# Mutating a minibinder against human alpha-fetoprotein

The target was an albumin domain of human alpha-fetoprotein.

Target sequence: KYIQESQALAKRSCGLFQKLGEYYLQNAFLVAYTKKAPQLTSSELMAITRKMAATAATCCQLSEDKLLACGEGAADIIIGHLCIRHEMTPVNPGVGQCCTSSYANRRPCFSSLVVDETYVPPAFSDDKFIFHKDLCQAQGVALQTMKQEFLINLVKQKPQITEEQLEAVIADFSGLLEKCCQGQEQEVCFAEEGQKLIS

Starting binder: MSLLERLKPLARFVLRFFGDDGDDDPSEETIEAAAIVLYFFFRVFLGEDPSDPEDFREILDLAER

The predicted pose of the binder on its target:
Amino acid sequence: KYIQESQALAKRSCGLFQKLGEYYLQNAFLVAYTKKAPQLTSSELMAITRKMAATAATCCQLSEDKLLACGEGAADIIIGHLCIRHEMTPVNPGVGQCCTSSYANRRPCFSSLVVDETYVPPAFSDDKFIFHKDLCQAQGVALQTMKQEFLINLVKQKPQITEEQLEAVIADFSGLLEKCCQGQEQEVCFAEEGQKLIS
Amino acid sequence: MSLLERLKPLARFVLRFFGDDGDDDPSEETIEAAAIVLYFFFRVFLGEDPSDPEDFREILDLAER
């Protein structure tokens, strides 16, 4: 009975996911994983979360009796890659602790990770918060990527930021575009207004 | 605080910031559907176990509406 209810939820969730799109899921994972492992580079965070979303899409093509096992197996592989990355250059103590857990306990361990209290945000750098002038015409994948980079850098700068505080930041985003895309010296404008958004 | 209430703020933020058409106010039905997707795939990829059967039942009830 529990197995049949889980399969029904998996099928329903895949239907909803198909409507929402892979970027929706990737971007939700970006918020969660940047808080858990802010020491990873932006490229690494985007790659691991992209793989999670792509794998979810692949698993959702299977019959409902195979969906959950497909996803759990793929998640174990992705966590394994993260643990190999940690062995090469330690990410943080929480990731390390999860990676020394038994294989079966790794997923629950990563699920319980919170913001790393030993993490010290980097010194503020204008370069990380400059919205490229192409943002004024950006669409599709390019726009998604630019927003992902901004989100990752914001969370790395303020790892305790709540989702409600994130929503407050997006209230200012449209104003930044209106101000900076209409004038001259857009790069200077984006650097100044980007700094105000994270302040 | 129920699991749904914990996931809705994240769902709302992602829908509003990354939305393709610039929709600033997704409907409550859309936010609930988005939260159901997060519940399921966080369970799969973050290893959240539905250890609280009331949370699991709540999500199933919403998904069946």

All structures, and every verdict on whether a mutation strengthened, weakened or maintained binding, were computed rather than measured.

## Step 1: Phe13Tyr/Phe45Tyr

Two binder phenylalanines each received a hydroxyl. Phe13, on helix 1, lay against target Val31, Leu151, Leu166, Glu167 and Ile170, while Phe45, on helix 2, sat in a pocket including target Phe29, Met52, Thr55 and Ala56.

Predicted binding hardly changed, so the starting design remained the incumbent, the best so far. Tyr13 lost target Leu151, and Tyr45 hydrogen-bonded to target Thr55 and the backbone of Met52 and Ala56. Those bonds may only have repaid the cost of taking a hydroxyl out of water.

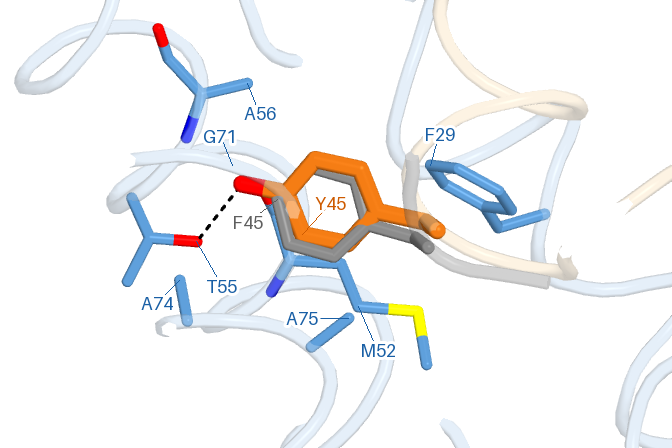
Binder Phe45Tyr near target Phe29, Met52, Thr55 and Ala56, with the old side chain gray, the new one orange and target residues blue. Throughout, dashed lines are the polar contacts of just the one model drawn; only those that persist from model to model count as bonds in the text.

## Step 2: Phe13Tyr/Leu46Val

Phe13Tyr was now paired with a mutation of binder Leu46, which touched target Tyr33 and hydrogen-bonded through its backbone to target Ser111.

The variant was predicted to bind about as well as the incumbent and was set aside. Val46 traded the Ser111 bonds for a backbone bond to target Lys36. Tyr13 kept its hydrophobic neighbors, suggesting that this site had room for a hydroxyl.

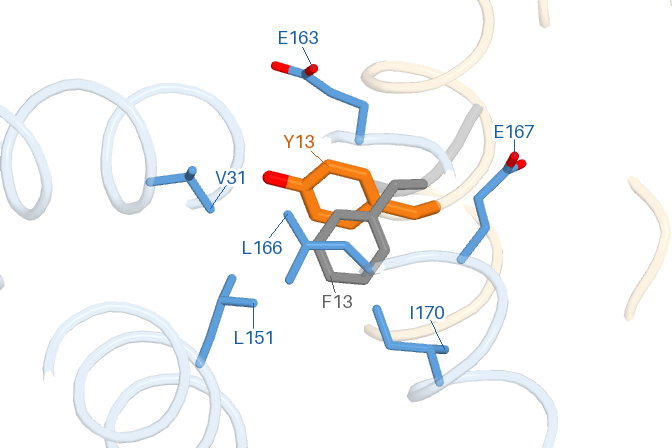
Binder Phe13Tyr among target Val31, Leu151, Leu166 and Ile170.

## Step 3: Leu10Arg/Arg12Asn/Phe40Leu

Binder Leu10 touched target Val31 and Glu163, binder Arg12 met target Glu167, and binder Phe40 rested on target Leu9, Ala10, Ser13 and Leu68.

With no real shift in predicted binding, the incumbent stayed. Arg10 formed a salt bridge with target Glu163 and Asn12 a hydrogen bond with target Glu167, but Leu40 reached neither target leucine. Polar gains may have offset lost packing.

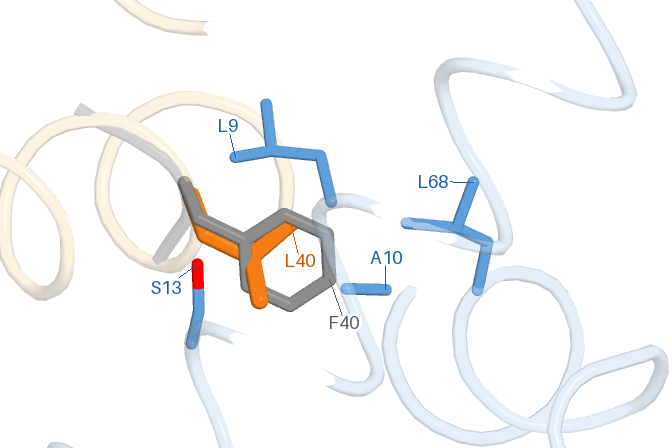
Binder Phe40Leu beside target Leu9, Ala10, Ser13 and Leu68.

## Step 4: Arg43Leu/Ala63Tyr

Binder Arg43 hydrogen-bonded to target Tyr2, and Ala63, on binder helix 3, contacted target Arg12.

The prediction was level with the incumbent, and neither mutation was kept. Tyr63 spread over target Leu9 and Leu16 and hydrogen-bonded to target Ser13, whereas Leu43 gave up the Tyr2 bond. Binder Ile36 and Tyr39 lost contact with those same leucines, so the tyrosine perhaps just replaced existing packing.

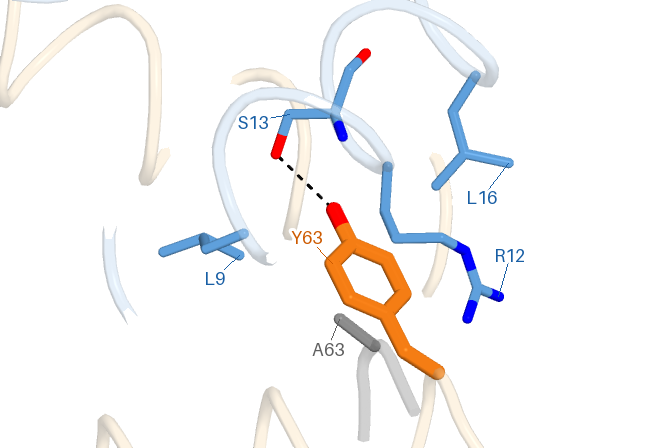
Binder Ala63Tyr with target Leu9, Arg12, Ser13 and Leu16.

## Step 5: Arg16Trp/Ala34Met/Phe42Trp

Three binder side chains grew. Arg16 had formed a salt bridge with target Glu167, Ala34 had touched target Leu20 and Tyr24, and Phe42 had covered target Ala28 and Phe29.

Predicted affinity held steady, as did the incumbent. Trp16, Met34 and Trp42 reached target Ala171, Leu25 and Ala32, respectively. However, the salt bridge disappeared and binder Phe17 lost target Phe150 and Phe173, so the bulk seemed only to redistribute contact.

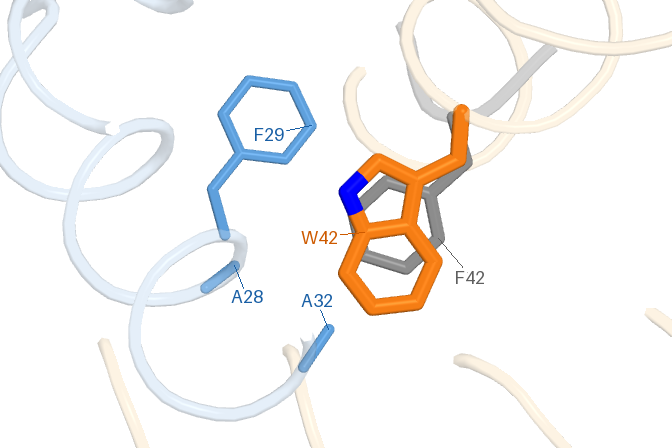
Binder Phe42Trp against target Ala28, Phe29 and Ala32.

## Step 6: Leu38Ala/Phe56Leu

This step shrank binder Leu38, which touched target Tyr24 and Ala28, and binder Phe56, which lay on target Tyr2, Glu5 and Leu9.

The pair was predicted to bind much as before and was not adopted. Ala38 only grazed Tyr24, and Leu56 retained just Tyr2. Apparently neither original side chain was essential.

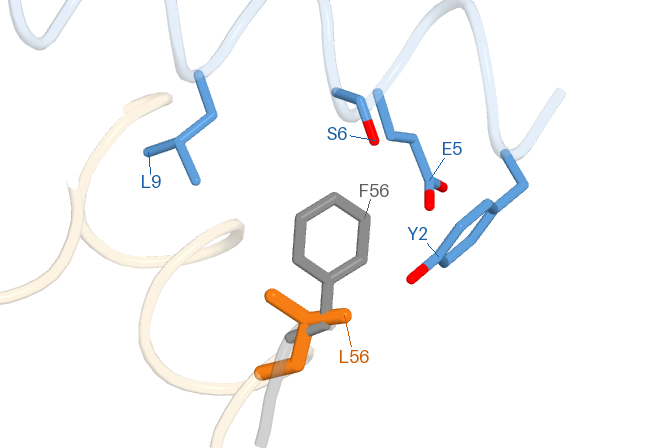
Binder Phe56Leu near target Tyr2, Glu5 and Leu9.

## Step 7: Pro9Ala/Ala34Gly/Ser51Asn

Binder Pro9 touched target Glu163, and binder Ala34 sat against target Leu20 and Tyr24. Ser51, in a binder loop, had no lasting contact.

This design was predicted to bind more tightly and became the incumbent. Ala9 still met Glu163, Gly34 kept only its backbone hydrogen bond to Tyr24, and Asn51 stayed free. Binder Ala11 and Phe41 gained contact with target Tyr24 and Ser13, respectively. Removing proline may have steadied helix 1, or glycine may have let helix 2 settle closer, but no mutation was tested alone.

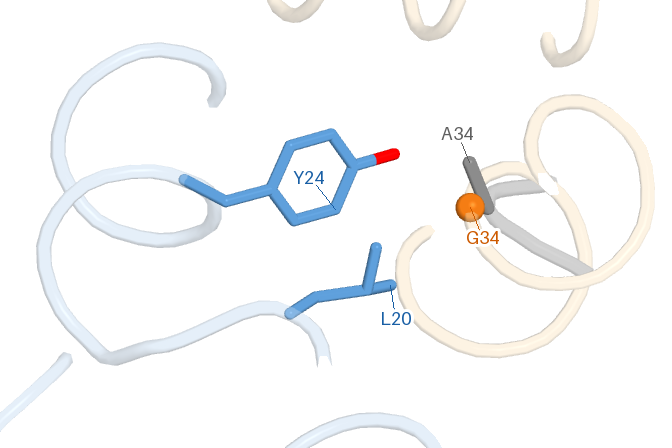
Binder Ala34Gly beside target Leu20 and Tyr24.

## Step 8: Ala11Trp/Arg16Leu/Leu60Lys

In the new incumbent, Ala11 touched target Tyr24, Arg16 target Ile170, and Leu60 target Glu5.

The variant was predicted to bind more weakly and was dropped. Leu16 and Lys60 kept their partners, and Trp11 added target Leu20. Binder Gly34 lost its bond to Tyr24, and binder Arg12 its salt bridge to target Glu167. The indole may have disturbed the fit around Tyr24, though the other mutations could also have contributed.

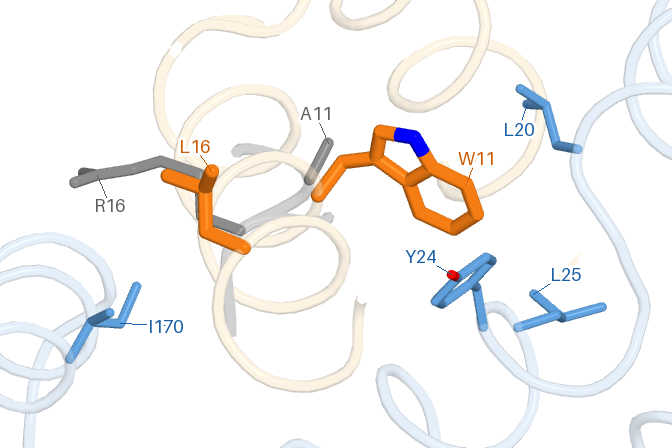
Binder Ala11Trp/Arg16Leu with target Leu20, Tyr24 and Ile170.

## Step 9: Pro53Glu/Phe56Arg

Both mutations fell in binder helix 3, where Pro53 had no regular partner and Phe56 touched target Tyr2.

Slightly tighter binding was predicted, and both were carried forward. Arg56 formed a salt bridge with target Glu5, while Glu53 stayed off the interface. Matching the target's negative charge plausibly helped, as might removing a helical proline.

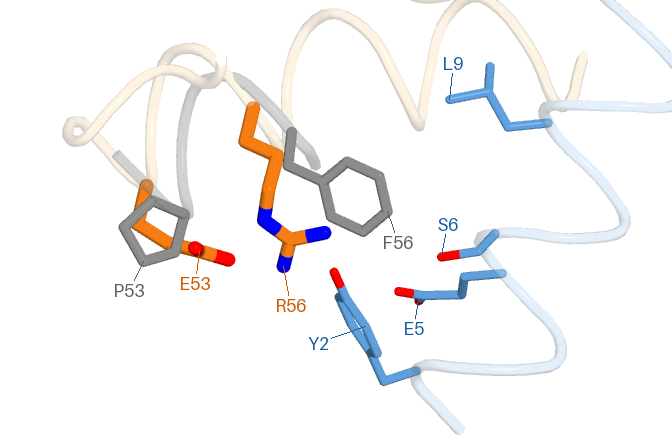
Binder Pro53Glu/Phe56Arg with target Tyr2, Glu5, Ser6 and Leu9.

## Step 10: Phe17Tyr/Leu38Tyr

Binder Phe17 nestled among target Lys147, Phe150, Ile170 and Phe173, and binder Leu38 lay on target Tyr24 and Ala28.

The incumbent stayed, because this pair was predicted to bind more weakly. Tyr17 and Tyr38 added hydrogen bonds to target Lys147 and Tyr24, respectively, yet Tyr17 lost target Phe150. A hydroxyl may have suited that greasy pocket poorly, or Tyr38 may have been too bulky.

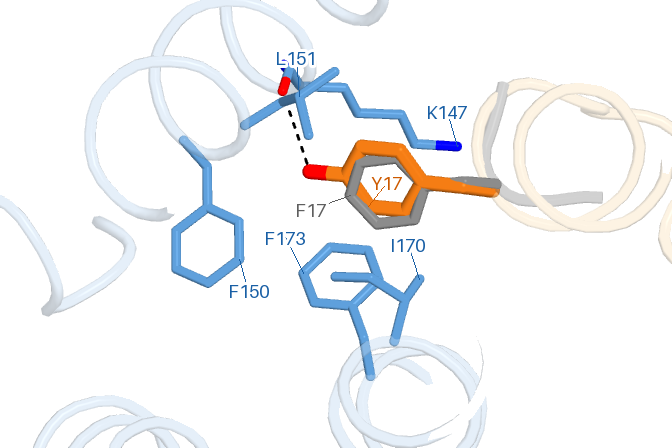
Binder Phe17Tyr among target Lys147, Phe150, Ile170 and Phe173.

## Step 11: Val37Phe/Phe40Leu/Glu48Gln

Binder Val37 fitted between target Leu16, Phe17, Leu20 and Tyr24. Binder Phe40 reached from target Leu9 to Leu67 and Leu68, and binder Glu48 formed a salt bridge with target Lys36.

This combination was predicted to bind far more weakly and was discarded. Phe37 extended to target Ser13 and Leu25, Leu40 lost Leu67 and Leu68, and Gln48 swapped the salt bridge for hydrogen bonds to target Ser111 and Ser112. Since Phe40Leu was tolerated in step 3, overfilling the valine's site or losing the charge pair seemed likelier causes.

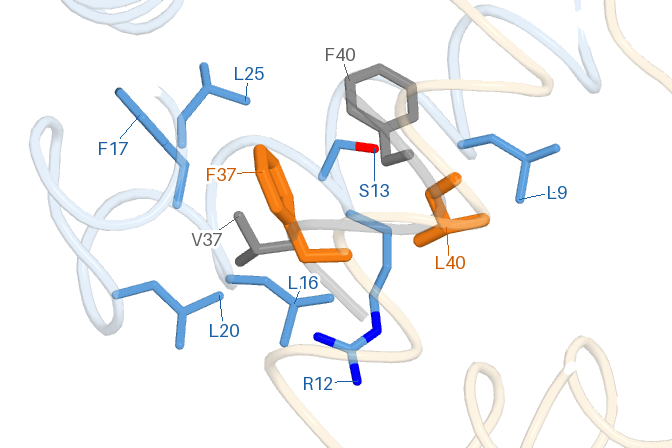
Binder Val37Phe/Phe40Leu near target Leu9, Ser13, Leu16, Phe17 and Leu20.

## Step 12: Arg6Tyr/Phe13Leu/Thr30Phe

On the binder, Arg6 formed a salt bridge with target Glu163, Phe13 occupied the patch around target Leu151, and Thr30 just brushed target Leu20.

Weaker binding was predicted, leaving the incumbent in place. Tyr6 touched Glu163 without pairing charges, Leu13 lost Leu151 while gaining target Val31 and Glu163, and Phe30 found no stable partner. Losing either the charge or the ring at position 13 could explain the decline.

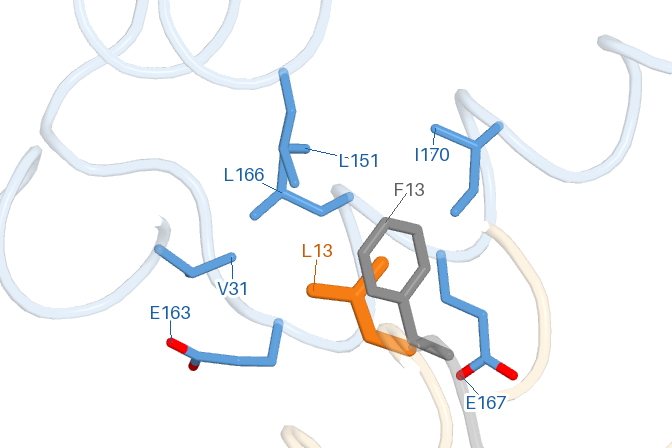
Binder Phe13Leu with target Val31, Leu151, Glu163 and Ile170.

## Step 13: Val44Ser/Arg57Asn/Leu60Trp

Binder Val44 sat against target Gly71 and binder Leu60 against target Leu9, while binder Arg57 made no consistent contact.

The mutant was predicted to bind more weakly and was rejected. Ser44 only skimmed the surface, Asn57 remained free, and Trp60 covered target Glu5, Ser6 and Leu9. Serine may have been too small to cover Gly71, or tryptophan an awkward substitute for leucine.

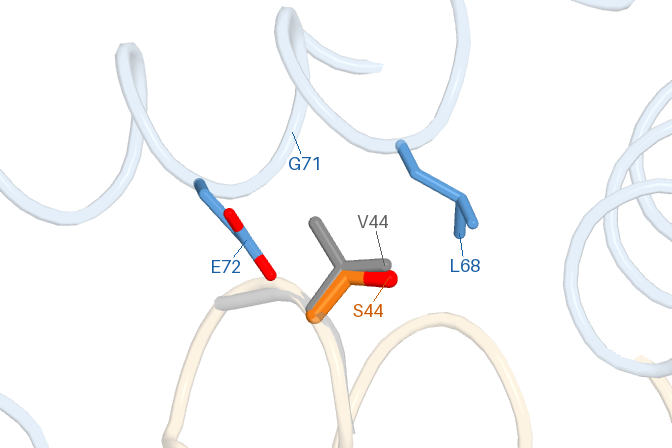
Binder Val44Ser near target Leu68, Gly71 and Glu72.

## Step 14: Phe13Tyr/Val44His/Leu60Lys

Binder Val44 and Leu60, on target Gly71 and Leu9, were mutated again, along with binder Phe13 beside target Leu151.

Predicted binding weakened, and nothing was kept. Tyr13 retained its neighbors, His44 moved to target Leu68, and Lys60 left Leu9. Phe13Tyr had been tolerated earlier, which pointed to positions 44 or 60. Every variant replacing Leu60 fared worse, though always with other mutations present.

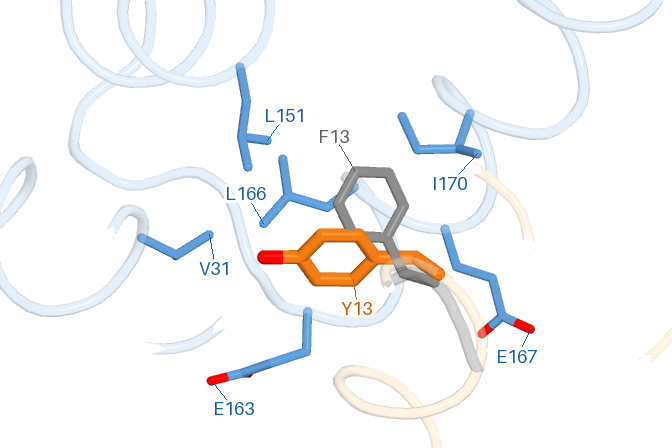
Binder Phe13Tyr beside target Leu151, Leu166, Glu167 and Ile170.

## Step 15: Arg16Phe/Arg56Ala/Arg65Gln

Three binder arginines were replaced: Arg16 on target Ile170, Arg56 paired with target Glu5, and Arg65 at the fringe of target Arg12.

The incumbent was retained, as predicted binding scarcely moved. Phe16 and Gln65 kept the same neighbors, while Ala56 lost the salt bridge. This cautioned against crediting that bridge alone for step 9.

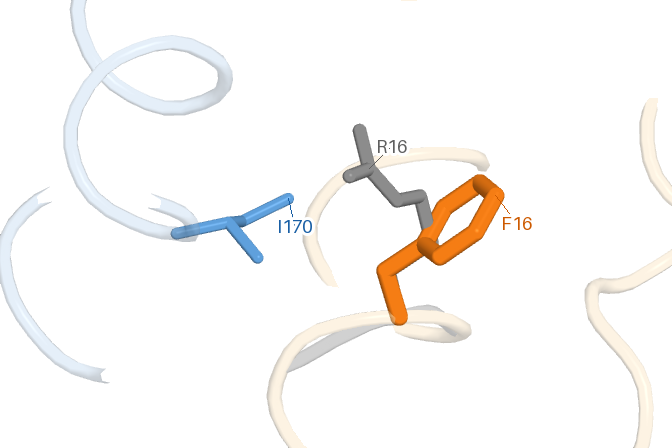
Binder Arg16Phe next to target Ile170.

## Step 16: Ala9Leu/Val37Phe/Phe40Trp

Binder Ala9 touched target Glu163, binder Val37 filled the site around target Leu16 and Phe17, and binder Phe40 spanned target Leu9, Ala10, Ser13, Leu67 and Leu68.

The design was predicted to bind much more weakly and went no further. Binder Leu9 kept Glu163, but Phe37 lost Leu16, Trp40 lost Leu67 and Leu68, and binder Phe41 came away from target Ser13 and Phe17. Both large drops shared Val37Phe, suggesting that a ring there crowded the interface.

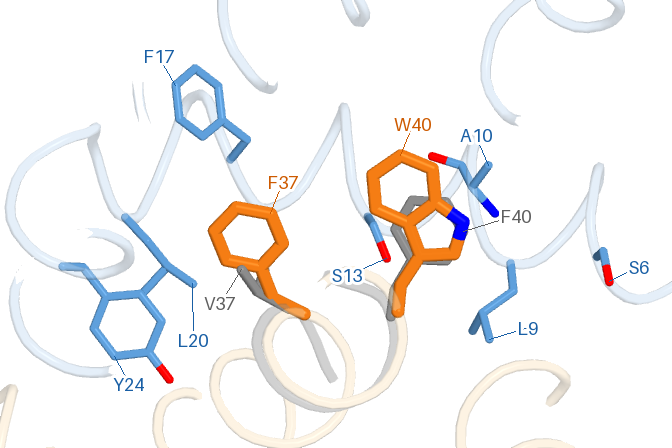
Binder Val37Phe/Phe40Trp with target Leu9, Ser13, Phe17, Leu20 and Tyr24.

## Step 17: Phe40His/Asp49Pro

Binder Phe40, spanning that same patch, became histidine, and Asp49, a binder loop residue without a steady partner, became proline.

Predicted to bind slightly more tightly, this variant took over as incumbent. His40 touched only target Ala10 and Ser13, while binder Arg56 gained packing and a hydrogen bond with target Tyr2. The smaller footprint at position 40 did not explain the gain; proline may have stiffened the loop.

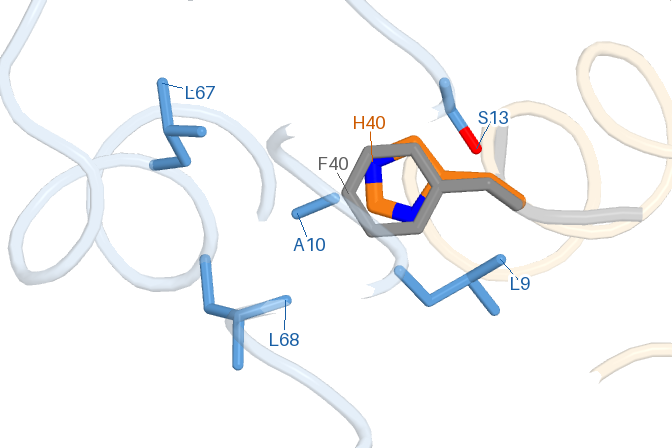
Binder Phe40His with target Leu9, Ala10, Ser13, Leu67 and Leu68.

## Step 18: Val14Leu/Asp24Pro/Val44Thr

Binder Val14 lay against target Tyr24, Asn27 and Ala28, and binder Val44 against target Gly71. Asp24, in a binder loop, had no persistent contact.

The result was predicted to bind a little more tightly, and all three mutations were kept. Leu14 had the same partners, Pro24 stayed free, and Thr44 made only glancing contact. The contacts offered no clear explanation, although leucine may have filled its site better or proline restrained the loop.

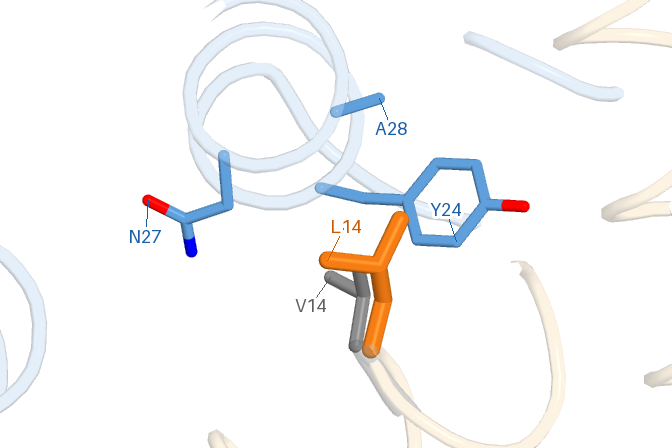
Binder Val14Leu against target Tyr24, Asn27 and Ala28.

## The final design

The best design overall was: MSLLERLKALARFLLRFFGDDGDPDPSEETIEAGAIVLYHFFRTFLGEPPNDEEDRREILDLAER

It combined the mutations from steps 7, 9, 17 and 18 and was predicted to bind far more tightly than the start, with a confidently modelled interface.

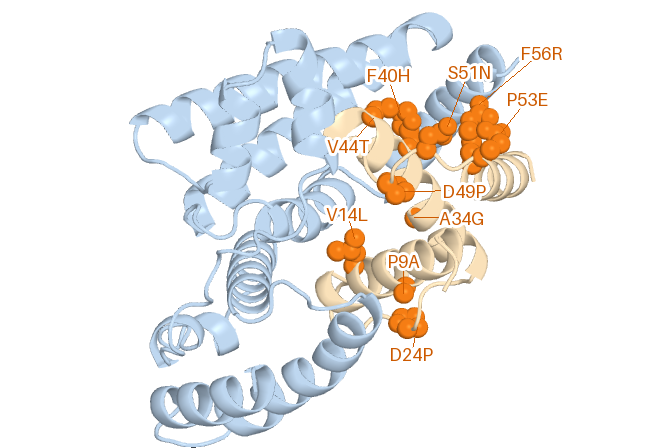
The final complex, with the target pale blue, the binder pale orange and side chains that differ from the start as orange spheres.

## What this target wants from a binder

The predictions favored a hydrophobic core on two binder helices. Helix 1 supplied an aromatic ring at position 13 near target Leu151, Phe17 against target Phe150 and Phe173, Phe18 beside target Lys147, and an aliphatic residue at 14 on target Tyr24. Helix 2 supplied compact Val37 beside target Leu16 and Leu20, with Phe41, Phe42 and Phe45 covering the surface around target Phe29 and Ala56. Binder Phe18 and Phe41 were never mutated, so their importance was inferred from contacts alone.

Around this core, the favored design matched charges, with binder arginines facing target Glu5, Glu163 and Glu167 and binder Glu48 facing target Lys36, although Arg56 appeared dispensable. It also kept leucine at 60, had glycine at 34 and a small branched residue at 44, and had lost two helical prolines while gaining two in loops.

The predictions argued most strongly against phenylalanine at binder position 37, and more tentatively against tryptophan at 11, leucine at 13, tyrosine at 17 or 38, and replacing Leu60. Added bulk or new hydrogen bonds were no guarantee of tighter predicted binding.